# Designing a nanobody against RsfS

The target is ribosomal silencing factor RsfS from Desulfomonile tiedjei: MAPEKTSKEKAEVFLRSALFKKAVDPVLIRLEKLTSLTDYFLIVSAGSGKQVKAIAEAIMQEAHDLGIPRLSAEGVQQGSWALLDYGDVIVHVFQKAVREFYDLEGLWAEAPREEFSRDLKEEIEAGANSPEEEDDWD

The starting binder is a 118-residue nanobody (VHH): QVQLVETGGGLVQPGGSLKLSCAASGSLSGLLAMGWYRQAPGKQRELVATMRSDGLIYSEDSVKGRFTISRDNAKNTVYLQMNSLKPEDTAVYYCNAALNRPKVEFYWGQGTQVTVSS

The predicted pose of the binder on its target:
Amino acid sequence: MAPEKTSKEKAEVFLRSALFKKAVDPVLIRLEKLTSLTDYFLIVSAGSGKQVKAIAEAIMQEAHDLGIPRLSAEGVQQGSWALLDYGDVIVHVFQKAVREFYDLEGLWAEAPREEFSRDLKEEIEAGANSPEEEDDWD
Amino acid sequence: QVQLVETGGGLVQPGGSLKLSCAASGSLSGLLAMGWYRQAPGKQRELVATMRSDGLIYSEDSVKGRFTISRDNAKNTVYLQMNSLKPEDTAVYYCNAALNRPKVEFYWGQGTQVTVSS
């Protein structure tokens, strides 16, 4: 049997899909020792509601293609805050201002932030140095 | 679990005012925020204004200075005072509550129609 992906590996798969759609400011919060709710929050930002939807849909398509089951999806069509629950990983895709307002990161300030793998860190940094694209995703 | 009931919508002339109410029933344990979204025909639902459980307020730029969100904690009710209404404000207005228990859950009302026309 092929080995199953770890929770961190799932989160990094999801992040790669999000980065393909130009998500920014990823944070991975490790919750496994703090709650039975989930092992990780993956949090990313988008510049618009259309981009939130595009990022969320890209993540859902990749998870489907890899056979990673989803427990729920909320907020995708509204585009302010999409929440994708994969059990051991919960993905939060926010518009930038909405992320600051809800401040889930502050709610979990005591939780450790997990480092991404080296290759993914380089990908994140390369995206951060590029000019931000205008919101015209469809 | 949580039920949200909006009232206060209606037909109003440009420049007019309306006050929307959203009464919540059920447990609000874990409340992150309550507020208002709107959806015009053929458009995506968009955030209008919301109040975090500690009282911090977010409002869309297009409504700042015209719409005021407030909350009566004793009644578990959030209000949207809408002044200087424009035809562009015509939409169904939805109450939303976001709760963290043990994961984030969204609750929505049925919506109330606001129509601004001369």

Numbering runs sequentially along each chain and follows no antibody scheme. At the site, the nanobody's CDR1 and CDR2 meet a helix carrying the target's Phe101 and Tyr102. CDR3 lies across strands bearing the target's Glu74, Trp81, Leu83 and Asp85, and reaches its loop residue Leu37.

All structures and outcomes here are computational predictions, untested by experiment. Each candidate is made from the best design so far, called the parent, and compared with it.

## CDR2 and the target's Phe101

The first candidate carries R52Y. The binder's Arg52 lies against the target's Phe101 and hydrogen bonds to its backbone. The candidate ranks worse than the parent. It has no reliable predicted placement on the target, so new contacts cannot be read. Tyrosine could cover a ring, but probably cannot reproduce arginine's hydrogen bond.

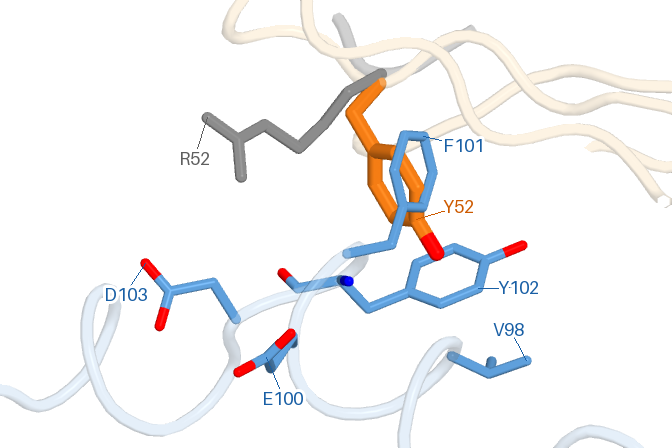
R52Y near the target's Phe101 and Tyr102, with the old side chain gray, the new one orange and target residues blue. These views use one predicted model apiece and draw its polar contacts as dashes; the discussion ignores those that don't recur across predictions.

R52P/N100L replaces the same arginine along with Asn100 in CDR3, which only grazes the target's Leu107 and Trp108. The pair is predicted to impair binding, and the docking is uncertain. Proline has no hydrogen bond donor and may distort CDR2, though the leucine could also contribute.

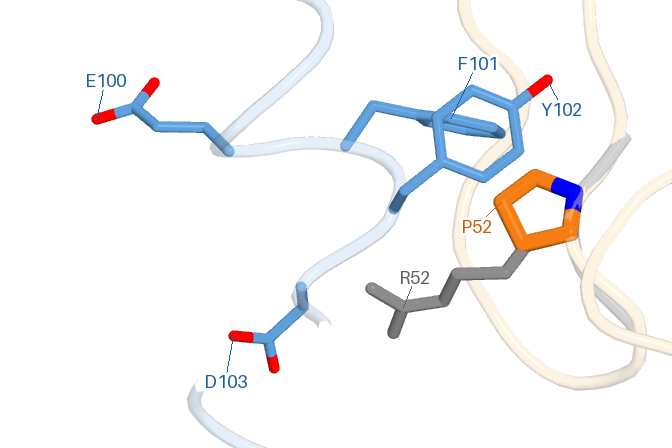
R52P beside the target's Phe101 and Tyr102.

R52N/N96I again exchanges Arg52, now together with the binder's Asn96, which brushes the target's Tyr102. This candidate scores below the parent and finds no convincing orientation. Asparagine can donate a hydrogen bond, but may be too short to stand in for arginine.

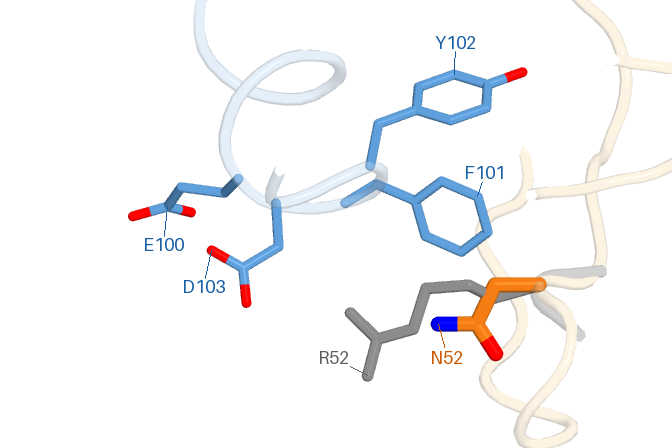
R52N with the target's Glu100 through Asp103.

R52P/L56F alters two binder residues that rest on the target's Phe101. A weaker binder is expected, and its placement is unresolved. Every candidate lacking Arg52 fares worse, which suggests that its reach and hydrogen bonding matter, although only R52Y tests the position alone.

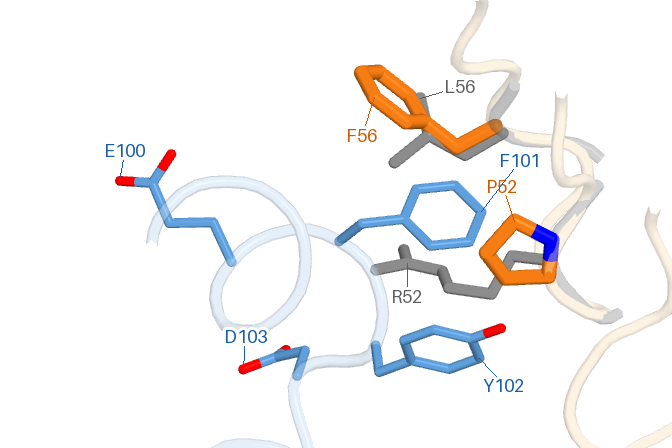
R52P and L56F around the target's Phe101.

## The aromatic patches and their neighbors

F106Y adds a hydroxyl to the binder's Phe106, a CDR3 residue lying against the target's Glu74, Gly75 and Trp81. It ranks worse, with no dependable model of the complex. The ring is retained, so the hydroxyl is the likely problem: it may crowd the strand or lose water without gaining a partner.

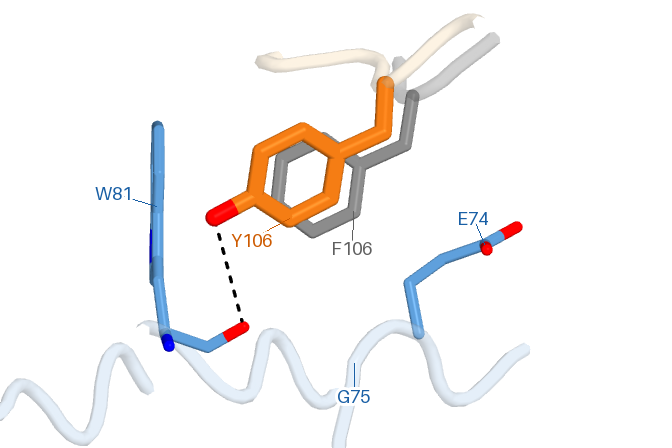
F106Y beside the target's Glu74, Gly75 and Trp81.

In CDR1, A33I enlarges an alanine that contacts the target's Tyr102. The substitution is predicted to impair binding and leaves the binder's position in doubt. A space that suits a methyl group may not admit a branched side chain.

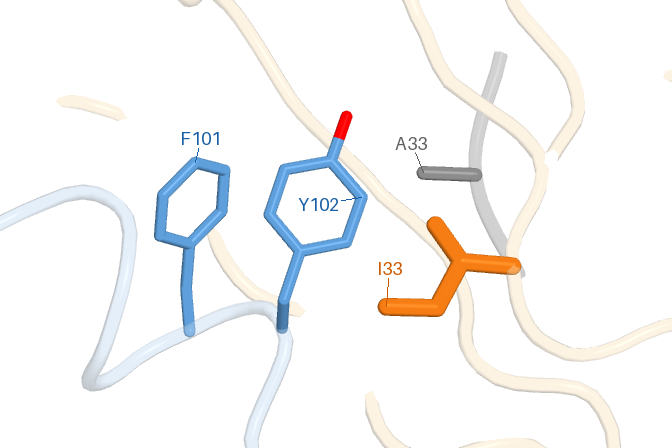
A33I next to the target's Phe101 and Tyr102.

L56W/Y58V changes the binder's Leu56 and Tyr58, both in contact with the target's Phe101. The result scores below the parent, without a trustworthy binding geometry. Enlarging one side chain while shrinking the other plausibly spoils the fit around that ring.

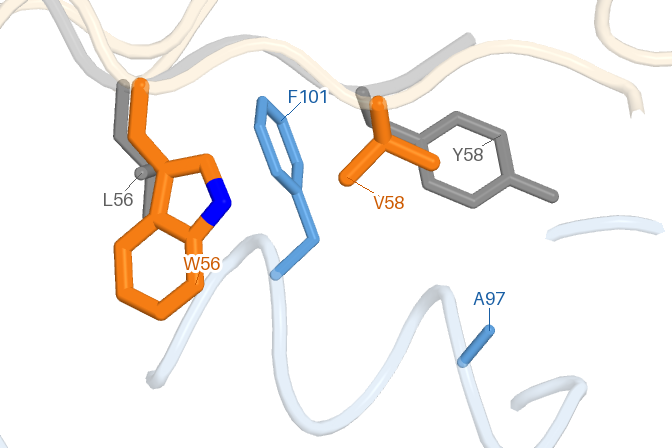
L56W and Y58V near the target's Ala97 and Phe101.

L32P/L56V replaces the binder's Leu32, which touches the target's Trp81, and shortens Leu56 beside the target's Phe101. This is expected to be a weaker binder, and no clear arrangement emerges. Proline may bend CDR1, or valine may cover too little of the ring.

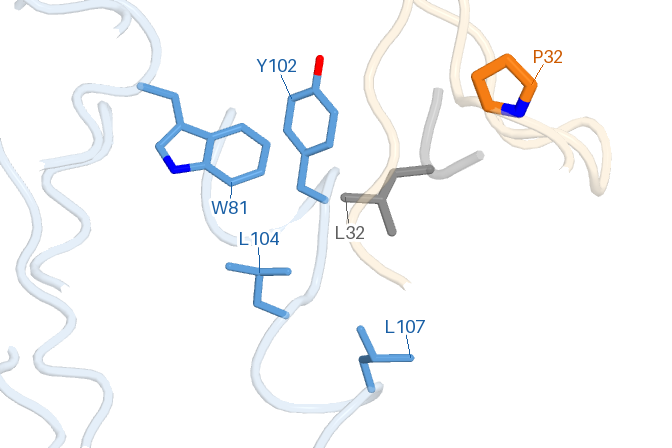
L32P with the target's Trp81, Tyr102, Leu104 and Leu107.

A33G/L56I removes the binder's methyl group from beside the target's Tyr102 and reshapes the leucine against its Phe101. These small changes rank worse, again with uncertain docking. Glycine may leave a gap and loosen the loop, but its effect cannot be separated from the isoleucine's.

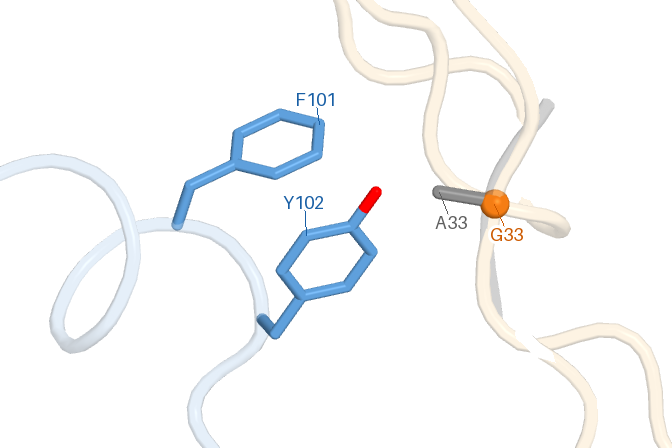
A33G beside the target's Phe101 and Tyr102.

E105Q/F106R changes the binder's Glu105, which has no persistent target contact, and Phe106, which meets the target's Glu74, Gly75 and Trp81. Binding is predicted to suffer, and the complex is poorly defined. Although arginine could in principle pair with Glu74, this result and F106Y both suggest a preference for a plain nonpolar ring.

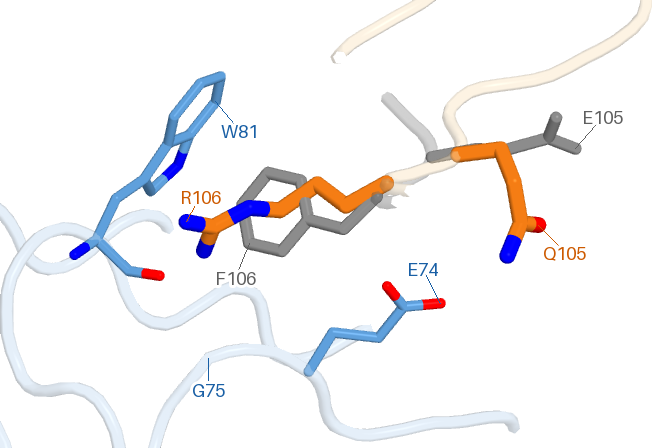
E105Q and F106R near the target's Glu74, Gly75 and Trp81.

## CDR3 along the target's loops and strands

L31Q/P102V replaces the binder's Leu31, which makes no lasting contact, and Pro102, which rests on the target's Leu37. The candidate ranks far better and becomes the parent. Gln31 also stays clear of the target, while Val102 touches the target's Thr35, Leu37 and Trp108. Next door, the binder's Arg101 now lies against that tryptophan and hydrogen bonds to the backbone of the target's Leu107, while its own backbone bonds to Trp108. Exchanging rigid proline for valine may let CDR3 settle into this patch, though neither substitution is tested alone.

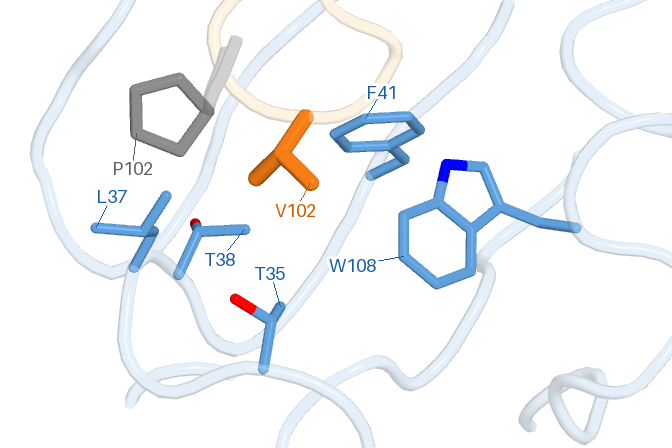
P102V among the target's Thr35, Leu37, Phe41 and Trp108.

A33N/R101D changes the alanine facing the target's Tyr102 and the binder's Arg101, which engages the target's Leu107 and Trp108 and forms a salt bridge with its Glu110. The candidate scores far below the parent and cannot be placed reliably. Aspartate would put a negative charge near Glu110, and asparagine may crowd the space at position 33.

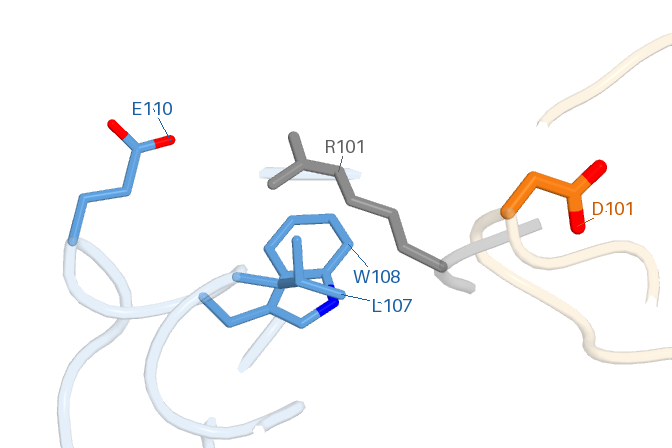
R101D near the target's Leu107, Trp108 and Glu110.

L28I/V102P alters the binder's Leu28, which has no steady partner, and restores proline in place of the valine touching the target's Thr35, Leu37 and Trp108. A much weaker binder is expected, with no well-defined orientation. Since Gln31 is still present, this points toward Val102 as the source of the earlier gain, although L28I clouds the comparison.

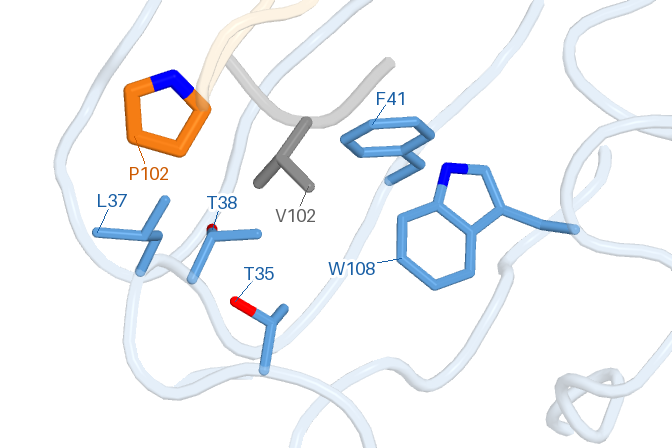
V102P beside the target's Thr35, Leu37 and Trp108.

V104I lengthens the binder's Val104, which sits on the target's Trp81 and Leu83. It is predicted to improve binding, and this candidate becomes the parent. Ile104 keeps those contacts and also reaches the target's Leu104. The binder's Lys103 loses some close contact with the target's Asp85 but retains the salt bridge. The extra carbon probably fills spare hydrophobic space while preserving valine's branched shape.

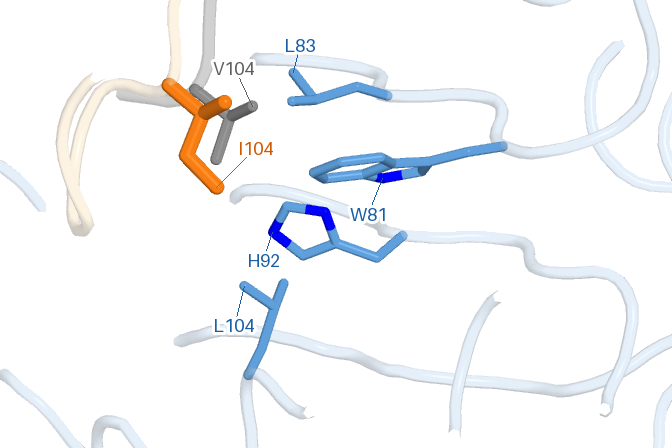
V104I with the target's Trp81, Leu83, His92 and Leu104.

## The target's 97–110 segment

L32Y/A33I enlarges the binder's Leu32, now only skimming the target's Leu104 and Leu107, and Ala33, still against its Tyr102. The pair ranks far worse, and the docking becomes unreliable. A33I also ranks worse alone, so crowding at position 33 is a reasonable inference, while the tyrosine's share is unknown.

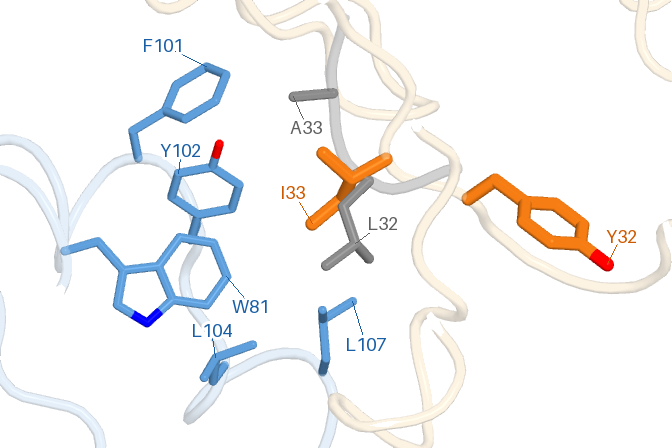
L32Y and A33I near the target's Trp81, Phe101, Tyr102 and Leu107.

T50N replaces the binder's Thr50, which contacts the target's Phe101. The candidate scores far below the parent. Asn50 keeps that contact and adds a hydrogen bond to the target's Tyr102, and the binder's Ala33 now touches Phe101 too. However, the binder's Leu56 loses Phe101, its Arg101 loses the salt bridge to Glu110, and its Lys103 loses a hydrogen bond to the backbone of Leu37. The new bond seems to come with a shift of the whole binder that costs more than it supplies.

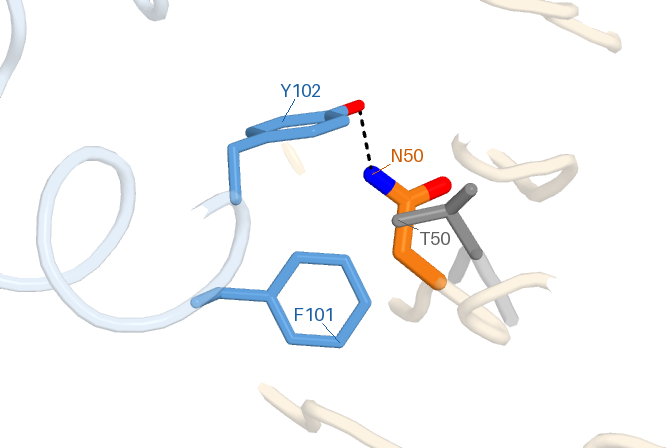
T50N beside the target's Phe101 and Tyr102.

I57P/Y58D changes the binder's Ile57, in slight contact with the target's Phe101, and Tyr58, which covers its Ala97 and Phe101. The pair is predicted to impair binding severely, and no credible placement results. Aspartate puts a charge where a ring met nonpolar surface, and proline may disturb the backbone.

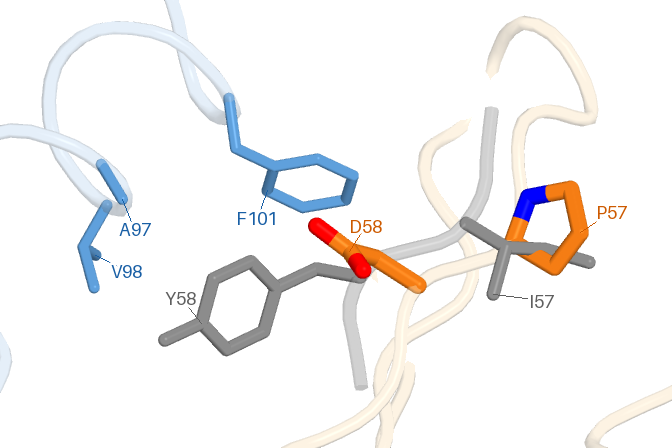
I57P and Y58D near the target's Ala97, Val98 and Phe101.

I57L/R101I alters the same lightly engaged isoleucine and the binder's Arg101, partner to the target's Leu107, Trp108 and Glu110. This is expected to be a far weaker binder. Leu57 still only grazes the target's Phe101, whereas Ile101 retains just its backbone hydrogen bond to Trp108. Losing arginine's salt bridge, its bond to Leu107 and its broad contact with the tryptophan is the likelier cause, consistent with the candidate carrying R101D.

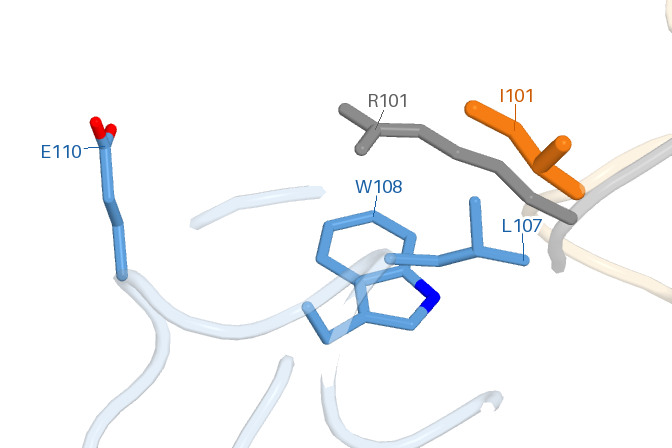
R101I with the target's Leu107, Trp108 and Glu110.

## The whole interface

The best design carries L31Q/P102V/V104I. It ranks far better than the start, and its interface is predicted with confidence.

Its sequence is: QVQLVETGGGLVQPGGSLKLSCAASGSLSGQLAMGWYRQAPGKQRELVATMRSDGLIYSEDSVKGRFTISRDNAKNTVYLQMNSLKPEDTAVYYCNAALNRVKIEFYWGQGTQVTVSS

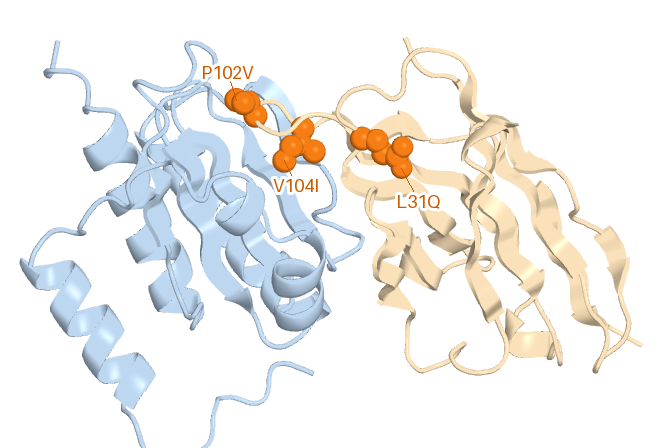
The final complex, with the target pale blue, the binder pale orange and the side chains that differ from the start as orange spheres.

The predictions favor a CDR3 that combines polar anchors with closely fitted hydrophobic side chains. The binder's position 101 suits arginine, which spans the target's Leu107, Trp108 and Glu110, and its Lys103 links the target's Asp85 and the backbone of Leu37. Valine appears preferable to proline at binder position 102, against the target's Thr35, Leu37 and Trp108. Isoleucine is favored at 104, over the target's Trp81, Leu83 and Leu104, and phenylalanine at 106, beside its Glu74 and Trp81.

Around the target's Phe101 and Tyr102, the predictions favor keeping the binder's small Ala33, compact Thr50, hydrogen-bonding Arg52, and the cover supplied by Leu56 and Tyr58, though these last two are changed only in combinations. They argue against added bulk at binder position 33, polar groups at 106, loss of either interface arginine, and a new hydrogen bond that comes at the expense of contacts elsewhere.